User: How does an antibody hold a surface where lysines crowd together, but acids, a methionine and a proline sit among them? The target is Intracellular protease 1, and I have a starting Fv, with heavy chain HC and light chain LC.
Target sequence: MKKVMILIENLFDEQELIYPYHRLREDFEVVLVGSKKDEAYKSKAGFSLKSDLASEEINPEEYEALFIPGGFSPDYMRRTEATVNLVKMFIKTGKPVAAICHGPWMLASADAIKDKEVTSFFSIKNDMIHAGGIWIDKEVVVSDNILTSRNPGDLPALMKKIVEMI
Starting Fv: VH: QVQLQQPGAELVQPGTSVRLSCKASGYTFTEYFMHWVKQRPGQGLEWIGEIYPGLGYANYNEKFKTKATLTVDKSSSTAYMQLSSLTSEDSAVYYCTRERSVTNYFAYWGQGTLVTVSA VL: DIQMTQSPASLSASVGETVTITCRASGNIYKSLAWYQQKQGKSPQLLVYNAKRLADGVPSRFSGSESGTQYSLKINSLQPEDFGSYYCQHHRKRPLTFGSGTKLELK

Structure prediction before any mutation:
């Protein structure tokens, strides 16, 4: 069975992690990747999930997609050098990378925004622009292997698109 | 300004190995993948592989996986490619090149090292 | 692996003419295509990436386009400095592959 990754860190948005988690489990083995292995992380509402593996343990070649949920969790993700490096390495594989809401902060940290059409949660639009991106107000924006979306309302379209590209 | 410095030429004997160097300057060496590209005279370009200097993480074109070994020396900001078991098929210009950002296209090129494998 | 089929292999043209070079990808590369110029005795130089985006300092007489898996580089009103070899390269996924090249010669 093909494997896919979802990044996890404290203050993740419940909808933006849990829906993709179970949607992807319909077809794939889903691995939750945090800054630490077997670590419990709490969502914005206090829901708890454990990571399966740490970013530093990941061999990108073993996975078919990467999903980056939002909430405030991308601010914690980008503090972990191993997680930023994982995003860089995975983008280079050409396999699908999706980021929703504040998730595109990880793409900016990976230096993956420049001259790309992207979207995000509206409050970080200027961050995307200052990282060199072209911000588009659409539910799913696809640039190369990178997919971006704005908020939980975009999840059905985003998940349909990422599953299609795996 | 980004610069990649390569020696101009290497004359080597069949059956031996050679290590080509690429000294980088003008950017943070550990933050960008370095690539290597082969060009035989009168022929096109072939991608050999890439290395991420921050981790030593290397990926190879399967065609070159047993021919080339990519390494880095972070302290000198230098990338290396070792070519083993040299034959006349290895006579070519070898470029190091850096991608523009986290991409798979190449904005910065070394001047190339001409490797000549003498008969 | 994705292969790039580039045509023509050579092309003769005069200064002021407009030429088009094409590459076809053997699979979908989702606009992840670059074009390079290589002058005699020099390293390749990036002209276009993401199918249509001009690299810094590249004159506007160069343009890229795509239709399906076919990609084109158009050079309007050729200048003397435009003669040399041109290569496409997909940047979708590993292995990265180049087209076989087009030698653009002064007629």
């Amino acid at each position: 069975m093909k494997k896919v990754m979802i990044l996890i860190e404290n203050l993740f948005d419940e909808q933006e992690l849990i829906y993709p988690y179970h949607r992807l489990r319909e077809d794939f083995e889903v691995v939750l990747v945090g800054s630490k292995k077997d670590e419990a992380y709490k969502s914005k509402a206090g829901f708890s999930l454990k990571s399966d593996l740490a970013s530093e343990e990941i061999n990108p070649e073993e996975y078919e997609a990467l999903f980056i949920p939002g909430g405030f969790s991308p601010d914690y993700m980008r503090r972990t050098e191993a997680t930023v490096n994982l995003v860089k390495m995975f983008i280079k594989t050409g396999k699908p990378v999706a980021a929703i809401c504040h998730g595109p902060w990880m793409l900016a940290s990976a230096d993956a925004i420049k001259d790309k059409e992207v979207t995000s949660f509206f409050s970080i639009k200027n961050d995307m622009i200052h990282a060199g991106g072209i911000w588009i107000d659409k539910e799913v924006v696809v640039s190369d292997n990178i997919l971006t979306s704005r908020n939980p309302g975009d999840l059905p379209a985003l998940m349909k698109k990422i599953v299609e590209m795996i | 300004q980004v610069q990649l410095q390569q020696p101009g030429a290497e004359l080597v004997q069949p059956g031996t190995s050679v290590r080509l160097s690429c000294k980088a300057s003008g950017y943070t060496f550990t933050e960008y993948f370095m690539h290597w590209v082969k060009q035989r005279p009168g022929q096109g370009l072939e991608w050999i592989g890439e290395i991420y200097p921050g981790l030593g993480y290397a990926n190879y074109n399967e065609k070159f996986k047993t021919k080339a070994t990519l390494t880095v020396d972070k302290s000198s900001s230098t990338a290396y490619m070792q070519l083993s078991s040299l034959t006349s098929e290895d006579s070519a210009v070898y470029y190091c090149t850096r991608e523009r950002s986290v991409t798979n296209y190449f904005a910065y090129w070394g001047q190339g090292t001409l490797v000549t494998v003498s008969a | 692996d994705i292969q790039m089929t580039q045509s023509p292999a050579s092309l003769s043209a005069s200064v002021g003419e407009t030429v088009t070079i094409t590459c076809r990808a053997s699979g979908n590369i989702y606009k992840s295509l670059a074009w390079y110029q290589q002058k005699q005795g020099k390293s390749p130089q990036l002209l276009v990436y993401n199918a249509k985006r001009l690299a810094d300092g590249v004159p506007s007489r160069f343009s890229g386009s795509e239709s399906g898996t076919q990609y084109s580089l158009k050079i309007n009103s050729l200048q003397p400095e435009d003669f040399g070899s041109y290569y496409c390269q997909h940047h979708r996924k590993r292995p990265l592959t180049f087209g076989s090249g087009t030698k653009l010669e002064l007629k």

Reply: The binder has to offer acids to the lysines, bases to the acids, and flat or greasy side chains to the few nonpolar spots, all without setting like charges against each other. In the starting model, HC Glu50 and HC Glu99 form salt bridges with Lys92 of the target, LC Arg94 pairs with Glu61, and HC Phe33 rests against Met89 and Lys92. Residues are numbered sequentially along each chain, and any residue I name without HC or LC belongs to the target. The structures and the binding effects discussed here all come from a structure prediction model's scoring of the interface; none is a laboratory measurement.

User: What is the expected binding outcome of HC Ser101→Ile with LC Lys93→Arg?

Reply: Probably improved binding, so both substitutions are carried into the parent sequence. HC Ser101, in CDR-H3, only grazes Asp111. Isoleucine there lies against Asp111, Ala112 and Lys114. LC residue 93, in CDR-L3, stays at the margin near Thr93 and Gly94 with either side chain. There are small costs: HC Glu99 no longer lies against Lys92, and HC Val102 loses Ile91. The likely reason for the gain is the larger nonpolar surface at HC 101, though the pair is not tested apart.

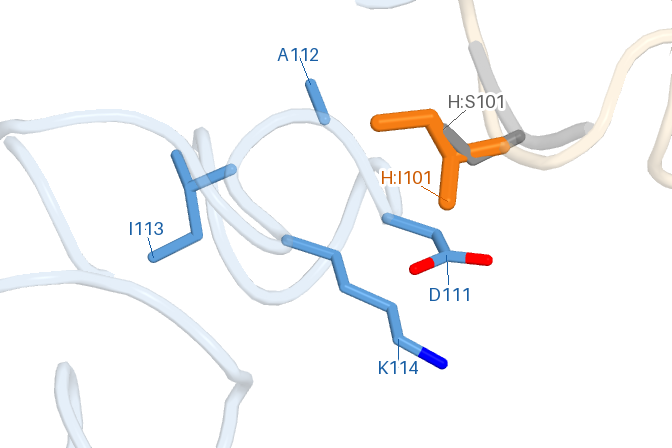
HC Ser101→Ile beside target residues Asp111, Ala112, Ile113 and Lys114, with the old side chain in gray, the new one in orange and the target in blue. Throughout, dashed lines are the polar contacts of just the one model drawn; some don't hold up in repeat predictions, and the text doesn't count them.

User: Describe how the HC Gly54→Lys variant binds the target compared with the parent sequence.

Reply: It is predicted to bind more tightly than the parent, and the lysine is kept. HC Gly54 sits in CDR-H2 and has no lasting contact with the target. HC Lys54 forms a salt bridge with Glu81 and a hydrogen bond with Asn85, while HC Glu31 gains a salt bridge with Lys88. The new lysine also comes near Lys88, a like charge. As this is a single substitution, the gain belongs to it, and the attraction between opposite charges at Glu81 plausibly outweighs the repulsion.

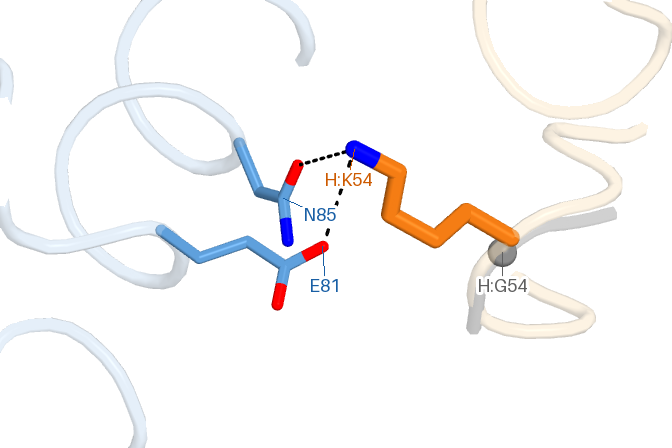
HC Gly54→Lys beside target residues Glu81 and Asn85.

User: Would LC Arg94→Lys strengthen how the binder grips the target?

Reply: No, it is predicted to weaken the grip, and by a large margin, so the arginine stays. LC Arg94, in CDR-L3, forms a salt bridge with Glu61 and lies against Thr93. Lysine keeps the Thr93 contact and adds hydrogen bonds, one from its side chain to the backbone of Lys92 and one between its own backbone and that of Thr93, but the salt bridge with Glu61 is gone. Both side chains are positively charged, so charge alone does not secure this spot. The lost pairing with Glu61 is the likeliest cause.

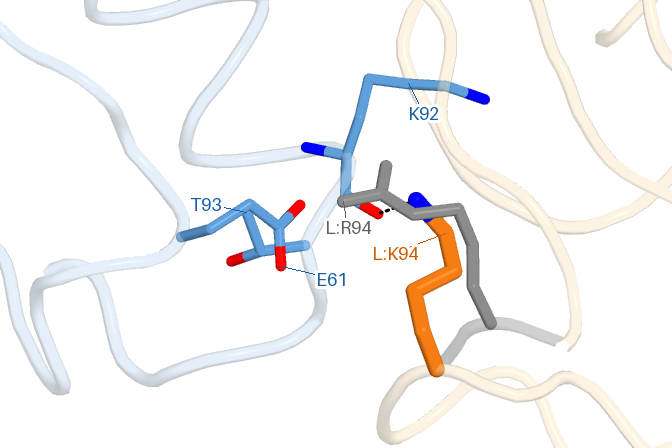
LC Arg94→Lys beside target residues Glu61, Lys92 and Thr93.

User: What happens to binding in the mutant with HC Asn104→Ile and LC Ser32→Gly?

Reply: It likely goes down, and the predicted drop is large; neither substitution is kept. In the parent sequence, HC Asn104 in CDR-H3 uses its side chain to hydrogen-bond with both the backbone and the side chain of Lys92, and LC Ser32 in CDR-L1 hydrogen-bonds with Asp144. The model cannot place the mutant reliably, so there are no new contacts to read. Both replacements lack a polar side chain, which may be why the interface suffers, but the pair cannot show which loss matters more.

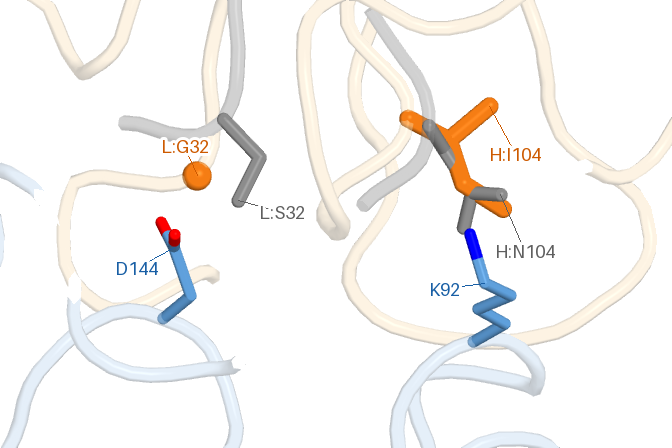
HC Asn104→Ile and LC Ser32→Gly beside target residues Lys92 and Asp144.

User: Would ordering HC Val102→Ile together with HC Thr103→Glu give me a better binder than I have now?

Reply: No, the prediction is an equivalent binder, and the parent sequence stands. Both positions are in CDR-H3. HC Ile102 keeps the contacts of valine with Lys88, Lys92 and Asp111, including the backbone-to-backbone hydrogen bond with Asp111, and adds Ile91 and Ala110. HC Glu103 keeps the hydrogen bond from its backbone to Lys92 and gains a salt bridge with Lys116, but it also sits close to Asp144. That repulsion may cancel some of the benefit; otherwise the contacts do not explain why so many additions bring no gain.

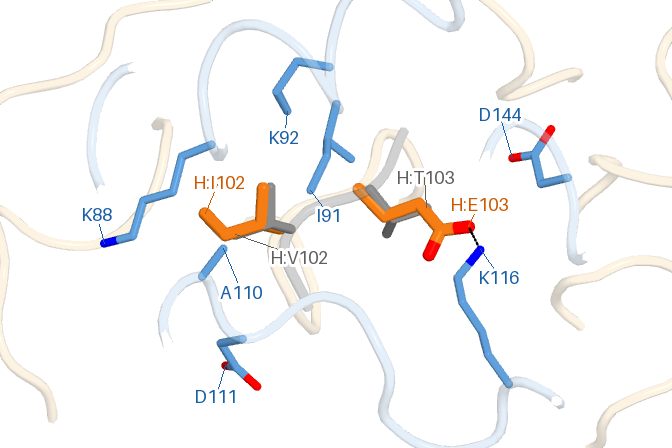
HC Val102→Ile and HC Thr103→Glu beside target residues Lys88, Ile91, Lys92, Ala110, Asp111, Lys116 and Asp144.

User: Evaluate the effect of HC Glu31→Leu plus HC Leu55→Ile on the affinity of the binder for the target.

Reply: Predicted affinity decreases, so the parent keeps both original residues. HC Glu31, in CDR-H1, holds Lys88 through a salt bridge and a backbone hydrogen bond; leucine retains only the latter. HC Leu55, in CDR-H2, touches Asn85 and Met89, whereas isoleucine touches only Met89. Nearby, HC Lys54 loses its hydrogen bond with Asn85. An uncharged leucine cannot pair with Lys88, which is a plausible reason, but the change at HC 55 may contribute too.

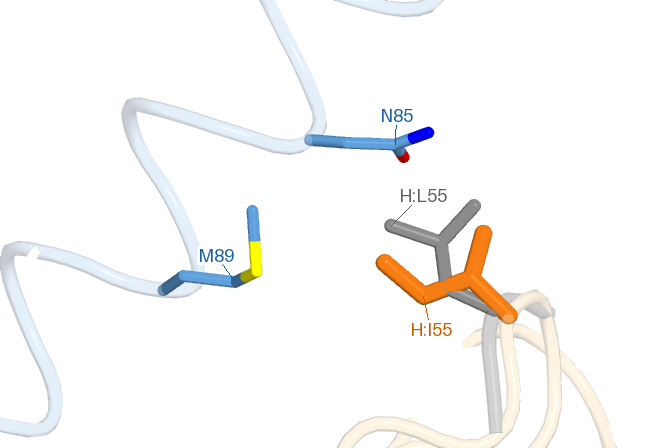
HC Leu55→Ile beside target residues Asn85 and Met89.

User: What is the expected binding outcome of HC Tyr57→Trp with LC Arg53→Tyr?

Reply: Probably diminished binding, and neither change is adopted. HC Tyr57, in CDR-H2, lies against Pro60 and Met89 and hydrogen-bonds with Glu61. Tryptophan touches all three residues but makes no hydrogen bond. LC Arg53, in CDR-L2, has only marginal contact with Asp115 and Ile134, and tyrosine settles more firmly against Ile134. The larger ring at HC 57 perhaps does not repay the lost polar contact with Glu61, though the light-chain change is not ruled out as a cause.

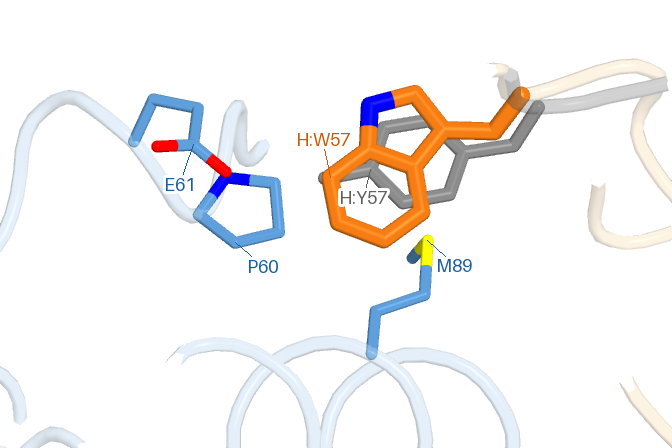
HC Tyr57→Trp beside target residues Pro60, Glu61 and Met89.

User: Describe how the mutant with HC Tyr32→Asn and HC Phe33→Leu binds the target compared with the parent sequence.

Reply: It is predicted to bind far more weakly than the parent, which remains unchanged. Both residues sit in CDR-H1. HC Tyr32 hydrogen-bonds with Asp111 and lies against it, while HC Phe33 covers Met89 and Lys92. With both replaced, the model offers no trustworthy placement, so the new contacts are unknown. The substitutions remove two aromatic rings at once, which is a reasonable explanation for the size of the loss, but not one that separates the two positions.

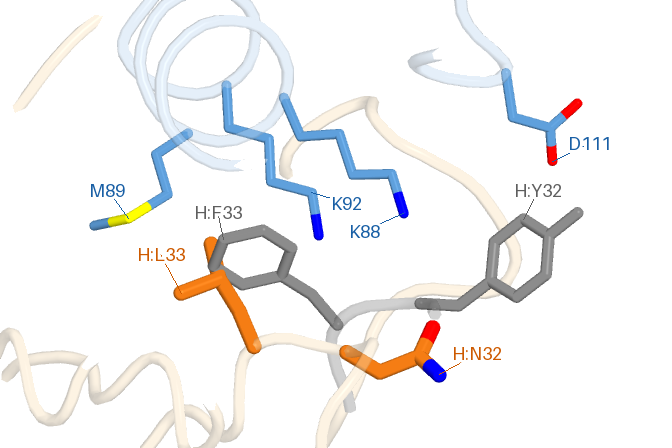
HC Tyr32→Asn and HC Phe33→Leu beside target residues Lys88, Met89, Lys92 and Asp111.

User: Would HC Phe33→Tyr combined with HC Tyr57→Phe strengthen how the binder grips the target?

Reply: No, the model expects a weaker grip, and the parent sequence is retained. HC Tyr33 still rests on Lys92 but loses Met89. HC Phe57 keeps Met89 but loses both Pro60 and the hydrogen bond with Glu61. Phenylalanine has no hydroxyl group with which to replace that bond, which probably contributes. How much of the decline comes from HC 33 remains open.

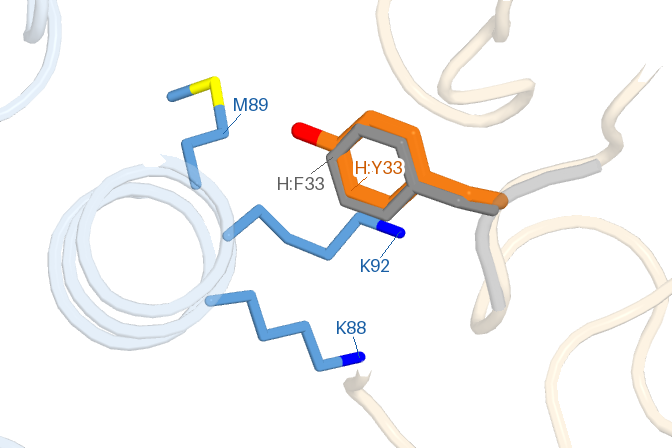
HC Phe33→Tyr beside target residues Lys88, Met89 and Lys92.

User: What happens to binding in the mutant with LC Tyr30→Ala and LC Tyr49→His?

Reply: It likely goes up, and both substitutions join the parent sequence. LC Tyr30, in CDR-L1, makes no consistent contact, and alanine merely comes near Asp144. LC Tyr49, a framework residue, hydrogen-bonds with Asp115; histidine gives up that bond but lies against the same residue. Elsewhere, LC Asn50 gains a hydrogen bond with Asp144, and the side chain of LC Arg92 gains one with the backbone of Gly94. Both new residues are smaller than tyrosine, which may give their neighbors more freedom, but the credit cannot be divided.

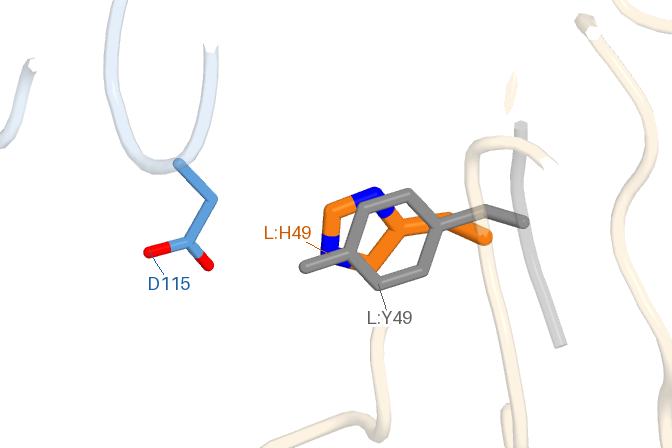
LC Tyr49→His beside target residue Asp115.

User: Would ordering LC Ser32→Lys with LC Arg93→Trp give me a better binder than I have now?

Reply: No, a much worse binder is predicted, so serine and arginine remain. LC Ser32 hydrogen-bonds with Asp144, while LC Arg93 only skirts Thr93 and Gly94. The mutant has no dependable modelled placement. Lysine should attract Asp144 on charge alone, so charge does not account for the loss. The bulk of the new side chains is one possibility, but the contacts cannot confirm it.

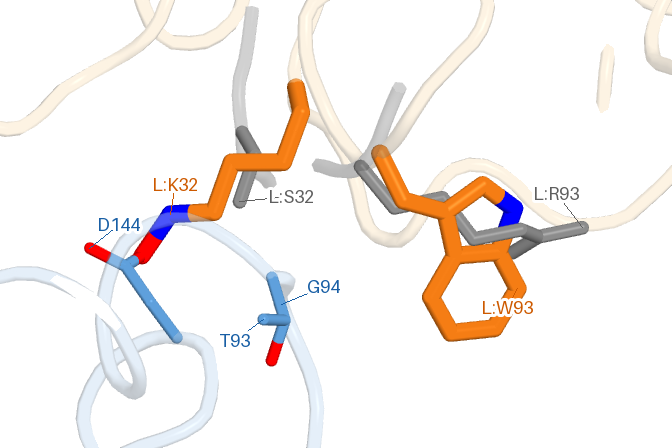
LC Ser32→Lys and LC Arg93→Trp beside target residues Thr93, Gly94 and Asp144.

User: Evaluate the effect of HC Ile101→Lys plus LC Arg93→Gln on the affinity of the binder for the target.

Reply: Predicted affinity decreases, and the parent keeps HC Ile101 and LC Arg93. HC Lys101 gains a salt bridge with Asp111 and still touches Asp111 and Lys114, but it loses Ala112. LC Gln93 remains as peripheral as arginine. The surroundings shift in both directions: HC Tyr52 gains Met89 but loses its hydrogen bond with Lys88, and HC Tyr32 no longer lies against Asp111. Placing a positive charge beside Lys114 may offset the new salt bridge, although the paired change leaves some doubt.

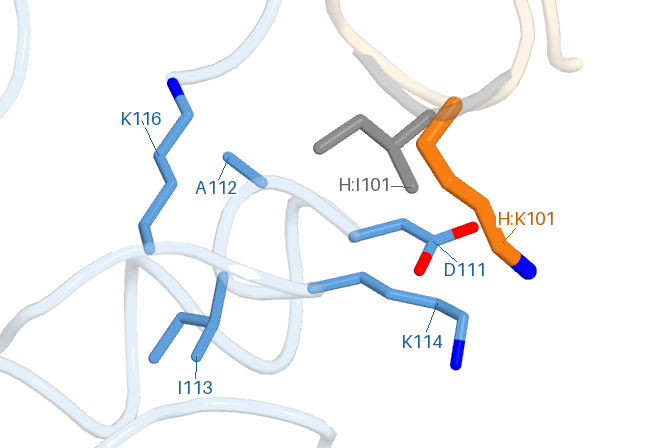
HC Ile101→Lys beside target residues Asp111, Ala112, Ile113, Lys114 and Lys116.

User: What is the expected binding outcome of HC Tyr52→Asn with LC Arg93→Trp?

Reply: Probably greatly diminished binding; the parent sequence is unchanged. HC Tyr52, in CDR-H2, lies against Asn85 and Lys88 and hydrogen-bonds with both. Asparagine keeps only the hydrogen bond with Asn85. LC Trp93 does settle against Gly94, but HC Lys54 loses its hydrogen bond with Asn85 and HC Tyr57 loses its own with Glu61. Asparagine is much smaller than tyrosine and has no ring, a likely reason for the lost contacts at HC 52, though tryptophan may also do harm.

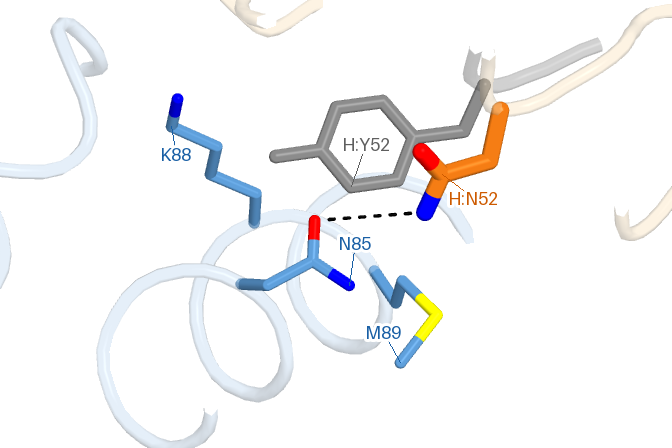
HC Tyr52→Asn beside target residues Asn85, Lys88 and Met89.

User: Describe how the mutant with HC Tyr57→Phe and HC Arg100→Ser binds the target compared with the parent sequence.

Reply: It is predicted to bind far more weakly than the parent, and neither substitution is carried on. HC Tyr57 hydrogen-bonds with Glu61 and touches Met89. HC Arg100, in CDR-H3, forms a salt bridge with Asp115 and lies along Lys114. The mutant's placement is too uncertain to give new contacts. Serine has no charge to offer Asp115, and phenylalanine has no hydroxyl for Glu61, so either loss could contribute.

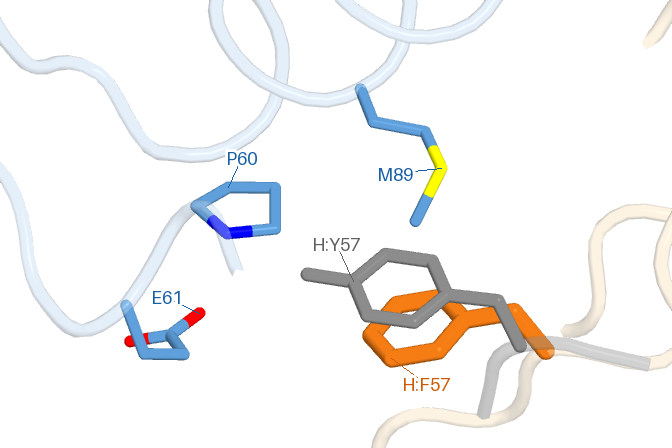
HC Tyr57→Phe beside target residues Pro60, Glu61 and Met89.

User: Would LC Ala30→Lys strengthen how the binder grips the target?

Reply: No, predicted binding stays roughly where it was, and alanine is kept. LC Ala30 only comes near Asp144, and lysine finds no stable partner at all. The one other shift brings LC Asp56 close to Asp115, a like charge. A position with so little contact probably has little influence, at least for this exchange.

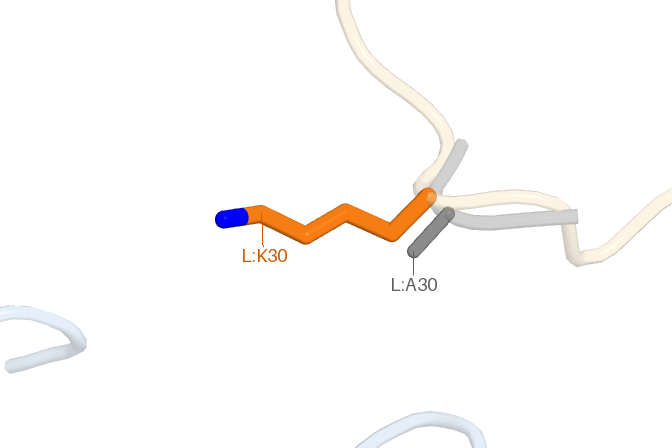
LC Ala30→Lys, with no target residue close enough to be drawn.

User: Which design is best overall?

Reply: It is the parent sequence as it now stands, carrying HC Ser101→Ile, HC Gly54→Lys, LC Lys93→Arg, LC Tyr30→Ala and LC Tyr49→His. It is predicted to bind far better than the starting Fv.
Final Fv: VH: QVQLQQPGAELVQPGTSVRLSCKASGYTFTEYFMHWVKQRPGQGLEWIGEIYPKLGYANYNEKFKTKATLTVDKSSSTAYMQLSSLTSEDSAVYYCTRERIVTNYFAYWGQGTLVTVSA VL: DIQMTQSPASLSASVGETVTITCRASGNIAKSLAWYQQKQGKSPQLLVHNAKRLADGVPSRFSGSESGTQYSLKINSLQPEDFGSYYCQHHRRRPLTFGSGTKLELK

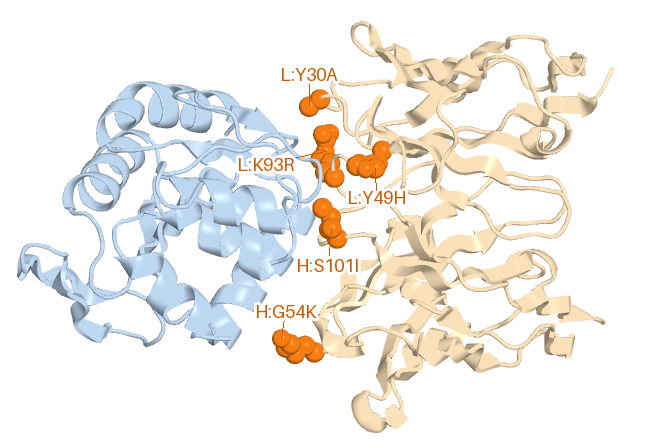
The whole final complex, with the target in pale blue, the binder in pale orange and the side chains that differ from the start shown as orange spheres.

User: So what does this target want from a binder?

Reply: The predictions favor matching each charge with its opposite. The clearest evidence comes from single substitutions: a lysine at HC 54 to meet Glu81, and an arginine, not a lysine, at LC 94 to meet Glu61. HC Glu50 and HC Glu99 pair with Lys92 and HC Arg100 with Asp115, while HC Glu31 pairs with Lys88; of these, only HC 31 and HC 100 are varied, each alongside another change.

Aromatic residues appear to suit HC 32, 33, 52 and 57. At HC 57, tyrosine is favored over phenylalanine and tryptophan, consistent with its hydrogen bond to Glu61, and at HC 33 phenylalanine is favored over leucine and tyrosine. HC 101 seems to prefer a nonpolar side chain such as isoleucine, and small polar residues look suitable at HC 104 and LC 32. All of these rest on paired substitutions, so they are leanings, not proofs.

What to avoid is giving up an established polar contact for mere bulk, or adding a charge that also faces its own kind. Tryptophan at LC 93 appears only in mutants with large predicted losses, always with a partner, so it is best treated with caution. LC 30 tolerates either alanine or lysine, so it offers little leverage between those two.